# Nanobody substitutions at the surface of a WYL domain-containing protein

The nanobody covers a surface of the WYL domain-containing protein from Pirellula sp. SH-Sr6A where isoleucine-rich strands and their connecting turn lie beside a short helix and a polar loop. All structures and binding effects described here, however plausible, are computed and have not been measured.

Target sequence: MELNGGKGRAMNAKEMVAINRAMQNPDDLVVQLQYIDKAGIITERVISPIRWLGGQSLLALCLCRETPRRFELARCSQIRLVRADDVLMPVPIRTIESATSLEPCLT

Starting nanobody: EVQLVESGGGLVQPGGSLRLSCAASGGTLGNNAVGWFRQAPGKEREFVAAIILRNNHRAYADSVKGRFTISADNSKNTAYLQMNSLKPEDTAVYYCAKYSRGRPADWGQGTLVTVSS

Modelled complex:
């Protein structure tokens, strides 16, 4: 679906389906995505969608921090539906090899 | 270590356009991200635009959406910022940066953009 009138990327139908499925199945399915925040910091996020906020935003629980946050859809990419069991295990994606944090969420 | 050199800054009237270039040497831009940031006198440096080269995902600060376009040409090892409909509040030193671990890391020296009537 076209969610961006030329100001960035548009969310496609597969991405919308993935988000809706995770929203409908919050215990089993989550969404993994890349996010560019307002300061320009790029992180990988694992989120549990809660509800759409109009046509351009999503309210979701960021699983690394376990707090609800607004995600602007134009700042999301690489949206993937994944099983909750597959992404809740410690994964040192953005940590130094000896880092104490194993989660992909950097903020 | 990658070295970045910005160019294309200058003086322009409101409503005008400029194209900034960020040429990399001593390494490649690769599949990482490149961003543009700006710092106006007396203000903190702020995010303008970024492109993730692996998937061509582009993001912009709200203040420049619809007016600025970030792009990259990997064959020329160069990123660009096309700035249209320029306003006096766009006056700043513009910096490009190559990202490392999701954050800007290797910075250019900056190029001055002045938008004045």
């Amino acid at each position: 679906m076209e969610l961006n009138g030329g100001k960035g990327r548009a969310m496609n139908a597969k991405e919308m389906v993935a988000i809706n499925r995770a929203m409908q199945n919050p215990d089993d399915l989550v969404v993994q995505l890349q996010y560019i925040d307002k300061a320009g910091i790029i992180t990988e996020r694992v989120i549990s969608p809660i509800r759409w906020l109009g046509g351009q935003s999503l309210l979701a629980l960021c699983l690394c921090r376990e707090t609800p946050r607004r995600f602007e859809l134009a700042r999301c990419s690489q949206i993937r539906l994944v099983r909750a069991d597959d992404v809740l295990m410690p994964v040192p994606i953005r940590t130094i090899e000896s880092a104490t944090s194993l989660e992909p969420c950097l903020t | 270590e990658v070295q970045l050199v910005e160019s294309g800054g200058g003086l322009v009237q409101p409503g005008g356009s400029l194209r900034l270039s960020c040429a990399a040497s001593g390494g490649t831009l690769g599949n990482n991200a490149v961003g543009w940031f700006r710092q106006a006198p007396g203000k903190e440096r702020e995010f303008v635009a970024a492109i993730i080269l692996r998937n061509n995902h582009r993001a912009y600060a709200d203040s420049v959406k619809g007016r600025f376009t970030i792009s990259a040409d990997n064959s020329k090892n160069t990123a660009y910022l096309q700035m249209n409909s320029l306003k006096p509040e766009d006056t700043a030193v513009y910096y490009c940066a190559k990202y490392s671990r999701g954050r800007p890391a290797d910075w250019g020296q900056g190029t001055l953009v002045t938008v004045s009537s």

Numbering runs sequentially along each chain and follows no antibody scheme. Each mutant is built on, and compared with, the best design so far, called the incumbent.

At the outset, binder I52, H57 and A59 gather around target I36, while binder Y99, G102 and R103 in CDR3 meet target G40, I41 and I42. From the framework, binder F47 rests on target A39 and G40, and binder Y60 and D62 engage target R75.

## The CDR2 and CDR3 loops

Predicted engagement of the target by the N55R mutant wanes. Binder N55, in CDR2, only grazes target Q34, S77 and Q78, and with arginine the complex cannot be placed reliably. A long, charged side chain may suit this neutral polar patch poorly. The starting design remains the incumbent.

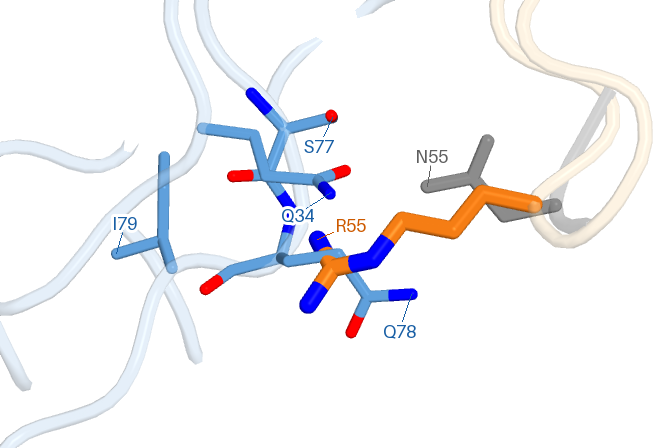
N55R laid onto the earlier pose near target Q34, S77 and Q78, with the old side chain gray, the new one orange and target residues blue. Only one of the repeated predictions is pictured each time, with dashes for its possible hydrogen bonds; the text goes by what most predictions agree on, which may be fewer bonds.

In silico, the affinity of the G102I mutant declines relative to the incumbent. Binder G102, in CDR3, forms a backbone-to-backbone hydrogen bond with target I42, whereas the mutant has no dependable binding mode. Such close pairing may rely on the small size or flexibility of glycine, which is retained.

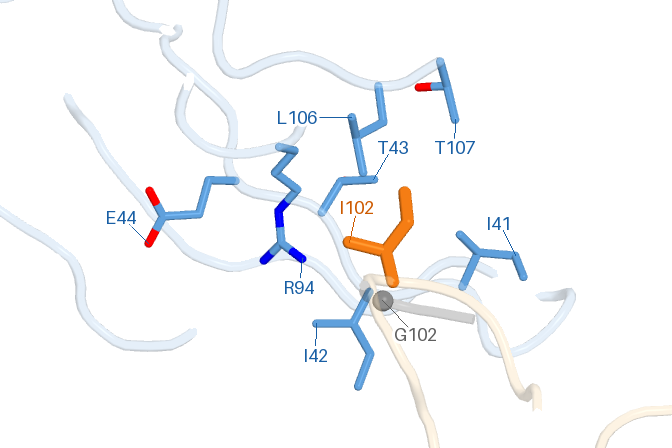
G102I laid onto the earlier pose, with target I41, I42, T43 and E44.

After R58W, the predicted affinity is about the same. Binder R58, in CDR2, merely brushes target A74. Tryptophan instead lies against target G5 and G6 and hydrogen-bonds to the G6 backbone, and the pose shifts. This glycine-rich segment may be too mobile to reward contact, and the substitution is not adopted.

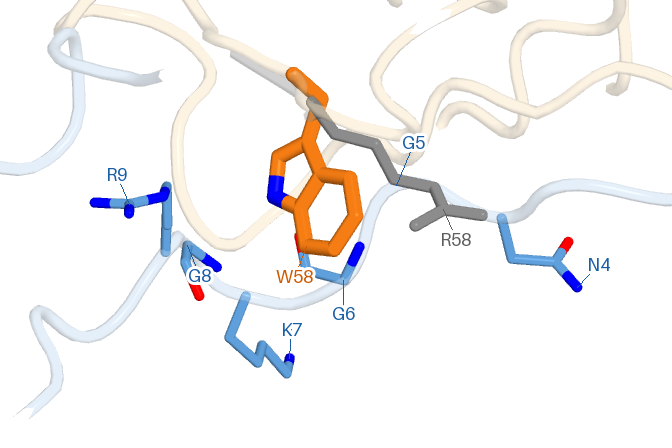
R58W beside target residues N4 to R9.

When P104Y is introduced, the modelled affinity falls. Binder P104, in CDR3, makes only glancing contact with target I41, and the tyrosine mutant yields no trustworthy pose. The rigid proline may help shape the loop that meets the target strand, and it stays.

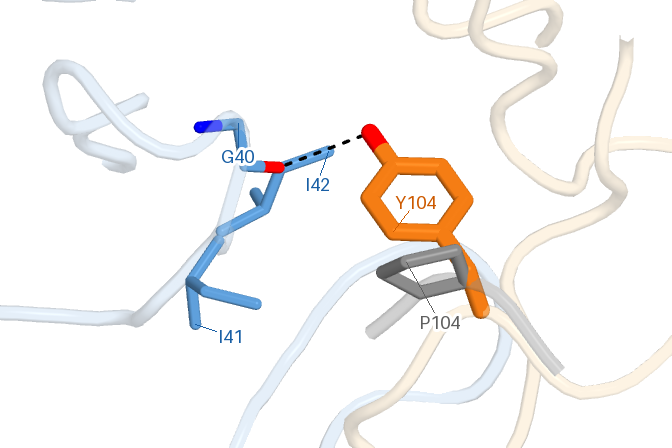
P104Y with target G40, I41 and I42.

The N55D substitution compromises predicted affinity and is discarded. The light contact of asparagine with target Q34, S77 and Q78 gives way to an uncertain pose. Aspartate is nearly the same size, so the added charge or the loss of a hydrogen-bond donor is a likelier cause than bulk.

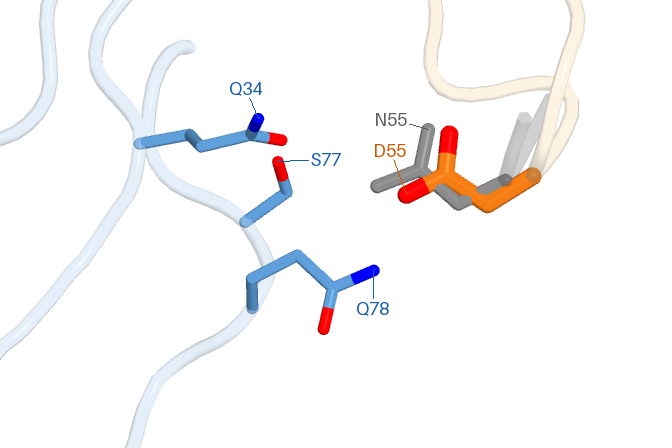
N55D laid onto the earlier pose, with target Q34, S77 and Q78.

Evaluated computationally, Y99H hurts binding. Binder Y99 hydrogen-bonds to the backbone of target G40 and packs against G40 and I42, while the histidine mutant settles into no reliable arrangement. The shorter, more polar ring probably cannot both reach the backbone and cover the isoleucine. The starting design is still the incumbent.

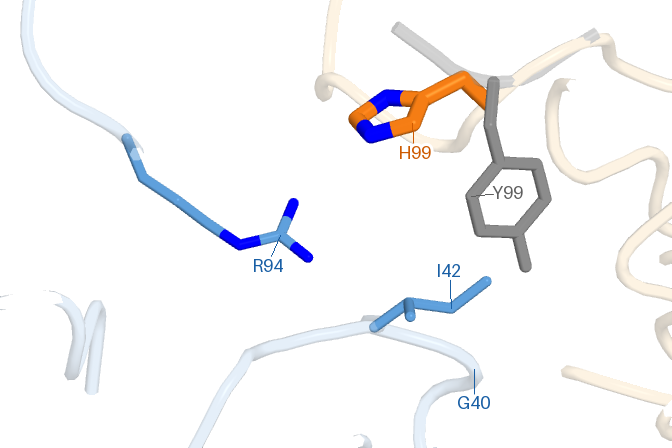
Y99H with target G40, I42 and R94.

## The CDR2 strand at positions 57 and 58

Predicted engagement of the target by the H57F mutant intensifies greatly. Binder H57 sits against target I36, R75, C76 and S77, with hydrogen bonds to S77 and the A74 backbone. Phenylalanine gives up those bonds but keeps the same packing partners, and the pose shifts. The site appears to value a nonpolar ring against I36 and C76 above polar bonds, which must compete with water. This mutant becomes the incumbent.

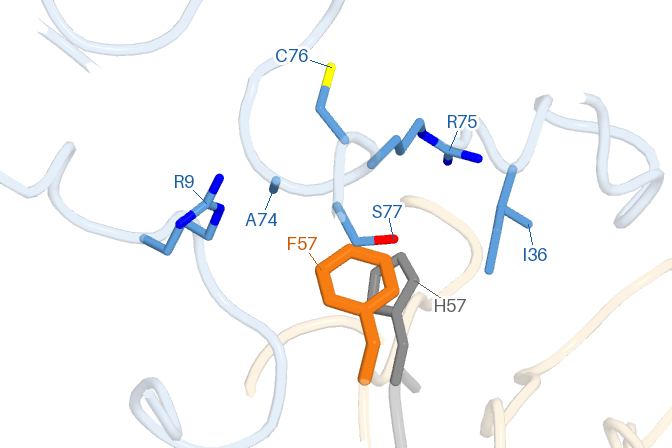
H57F among target I36, A74, R75, C76 and S77.

In silico, R58W on this new background is on par with the incumbent. The faint contact of arginine with target A74 is replaced by packing on target G5 and a hydrogen bond to its backbone. As the pose shifts, binder L53 meets target L3, and binder N55 hydrogen-bonds to target Q34 and rests on Q78. The extra contacts bring no clear predicted benefit, so R58 stays.

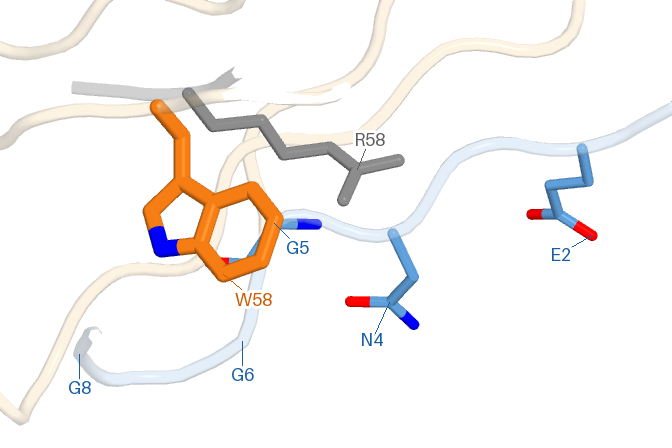
R58W in the H57F background, with target E2, N4, G5, G6 and G8.

## CDR1 and the CDR2 face

After N32K, the predicted affinity is far lower. Binder N32, in CDR1, lightly touches target E97, S98 and A99, and the lysine mutant cannot be positioned with confidence. Lysine might be expected to pair with E97, so these contacts do not explain the loss. The substitution is dropped.

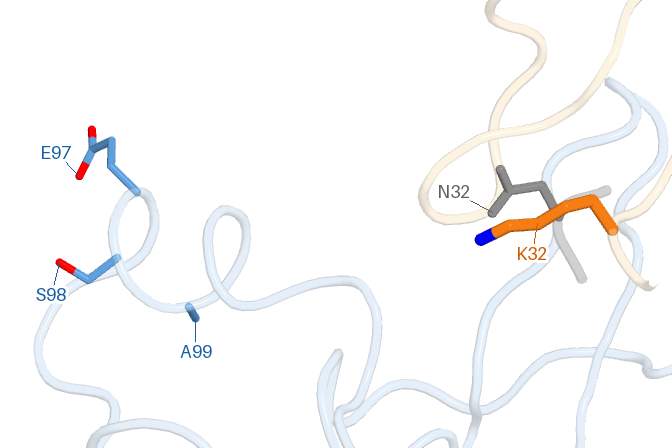
N32K near target E97, S98 and A99.

When R58M is introduced, the modelled affinity holds. Methionine skims target A74 just as arginine does. Together with the tryptophan mutants, this suggests that neither charge nor shape matters much at binder position 58. The incumbent is unchanged.

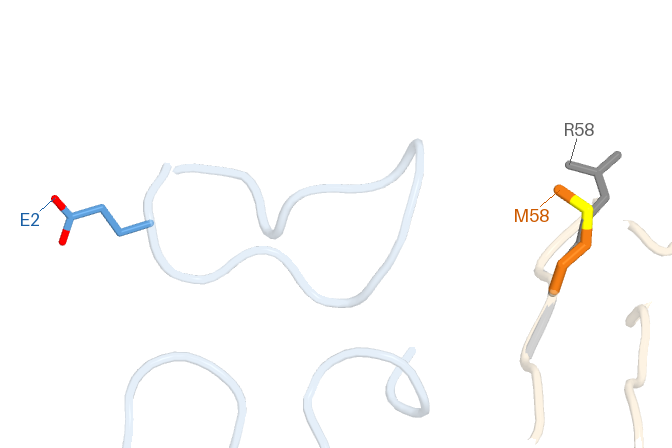
R58M with target E2.

The N32D substitution boosts predicted affinity. Where asparagine grazes target E97, S98 and A99, aspartate makes no persistent contact with the target, so no direct interaction accounts for the gain. The opposite effects of lysine and aspartate could reflect loop conformation or longer-range electrostatics. N32D joins H57F in the incumbent.

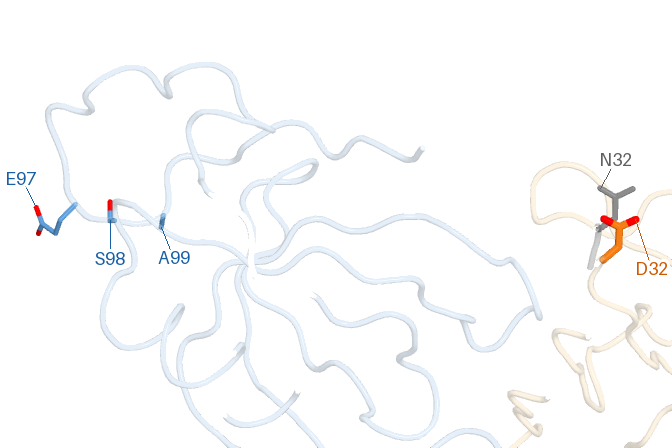
N32D near target E97, S98 and A99.

Evaluated computationally, N55H helps binding. In the current incumbent, binder N55 has no lasting contact with the target, whereas histidine hydrogen-bonds to target S77 and lies against Q78. A compact, largely neutral ring that can donate or accept hydrogen bonds may fit this patch better than charged arginine or aspartate, although those were tested in the starting background. N55H is carried forward.

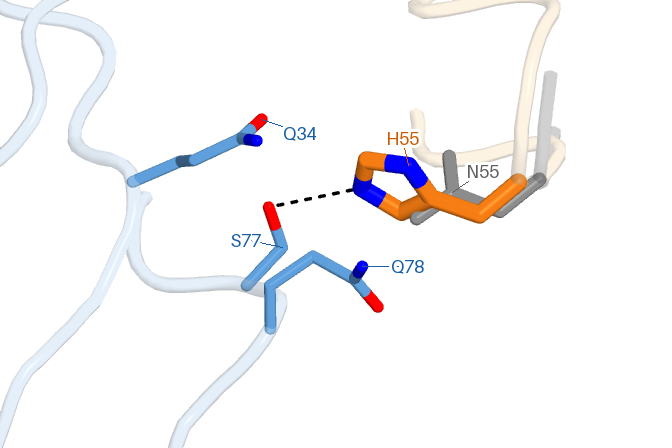
N55H with target Q34, S77 and Q78, the old binder laid onto the new pose.

Predicted engagement of the target by the F57G mutant wanes sharply. Glycine loses the packing of phenylalanine on target I36, R75, C76 and S77. Binder H55 gains packing on S77, but binder F47 loses its contact with target K38. The result supports the inference that a ring filling this site anchors the interface, and F57 is kept.

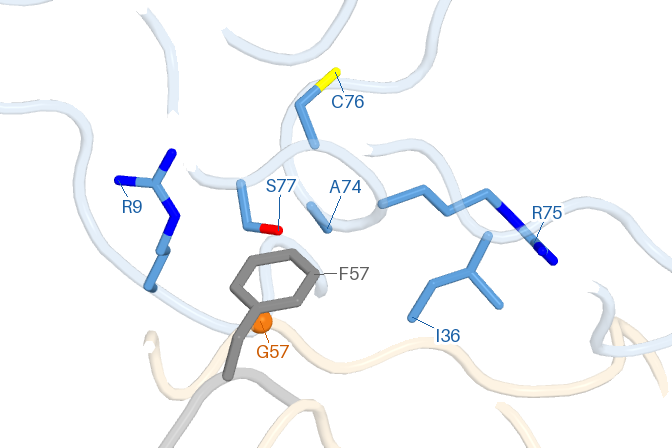
F57G among target I36, A74, R75, C76 and S77.

## CDR3 positions 101 and 102

In silico, the affinity of the R101F mutant matches that of the incumbent. Binder R101 forms a salt bridge with target E103. Phenylalanine packs against that glutamate instead, and its backbone hydrogen-bonds to the backbone of target S101. One set of interactions seems to offset the other, and the substitution is not adopted.

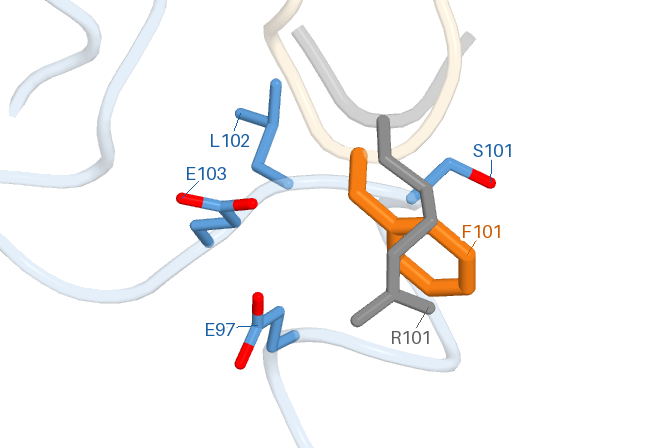
R101F with target E97, S101, L102 and E103.

After G102Y, the predicted affinity is lower. Tyrosine preserves the backbone hydrogen bond that glycine makes with target I42, adds packing on target I42 and E44, and hydrogen-bonds to E44. The contacts alone do not explain the decline, but as with isoleucine, a side chain here may strain the loop. Glycine stays.

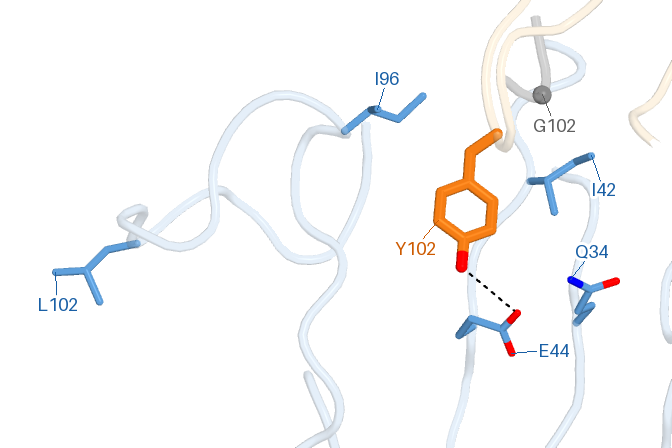
G102Y with target Q34, I42, E44 and I96.

When G102W is introduced, the modelled affinity falls steeply. The backbone bond to target I42 again survives, and the indole lies against target I42, T43, I96 and E97. Every replacement tested at binder position 102 fares worse, which suggests that the conformational freedom or small size of glycine outweighs added contact. The incumbent stands.

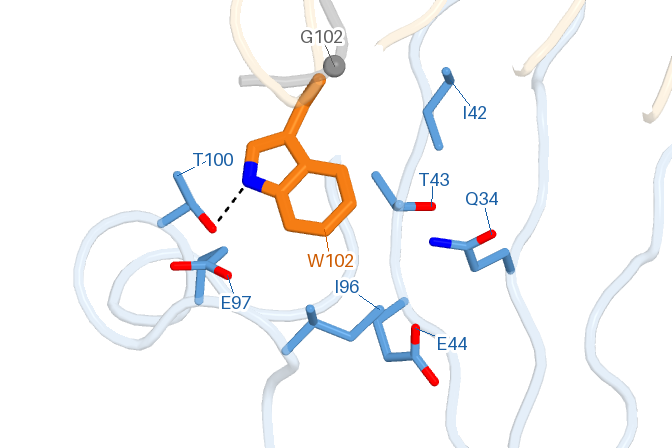
G102W with target I42, T43, I96 and E97.

## The complete interface

The best design carries N32D/N55H/H57F. It is predicted to bind far better than the starting nanobody, and its interface is modelled with confidence.

Final nanobody: EVQLVESGGGLVQPGGSLRLSCAASGGTLGNDAVGWFRQAPGKEREFVAAIILRHNFRAYADSVKGRFTISADNSKNTAYLQMNSLKPEDTAVYYCAKYSRGRPADWGQGTLVTVSS

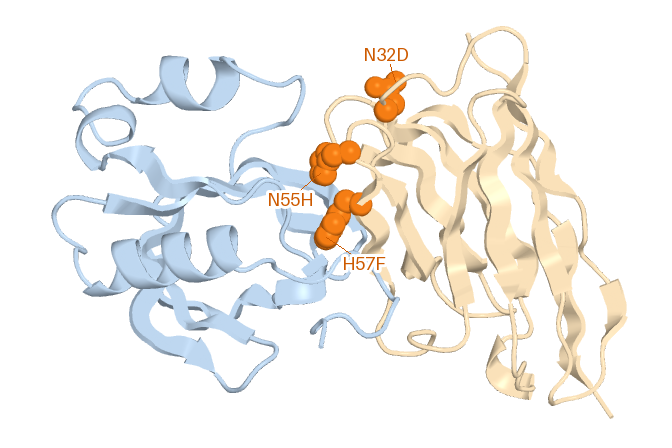
The whole final complex, with the target pale blue, the binder pale orange and side chains that differ from the start as orange spheres.

The predictions favor nonpolar cover for target I36 and I42. Phenylalanine at binder position 57 gives the largest gain, enclosing target I36 together with binder I52 and A59. In CDR3, they favor tyrosine at 99 against target G40 and I42, glycine at 102 for backbone pairing with I42, and proline at 104. Other contacts, untested by substitution, come from binder F47 on target K38 to G40, binder R103 on target I41, and binder Y60 and D62 at target R75.

At the margins, the predictions favor histidine at binder position 55, facing target S77 and Q78, and aspartate at 32. Positions 58 and 101 tolerate the replacements tried without benefiting from them. The changes they disfavor are glycine at 57, arginine or aspartate at 55, lysine at 32, histidine at 99, tyrosine at 104 and bulky residues at 102, even where these add contacts.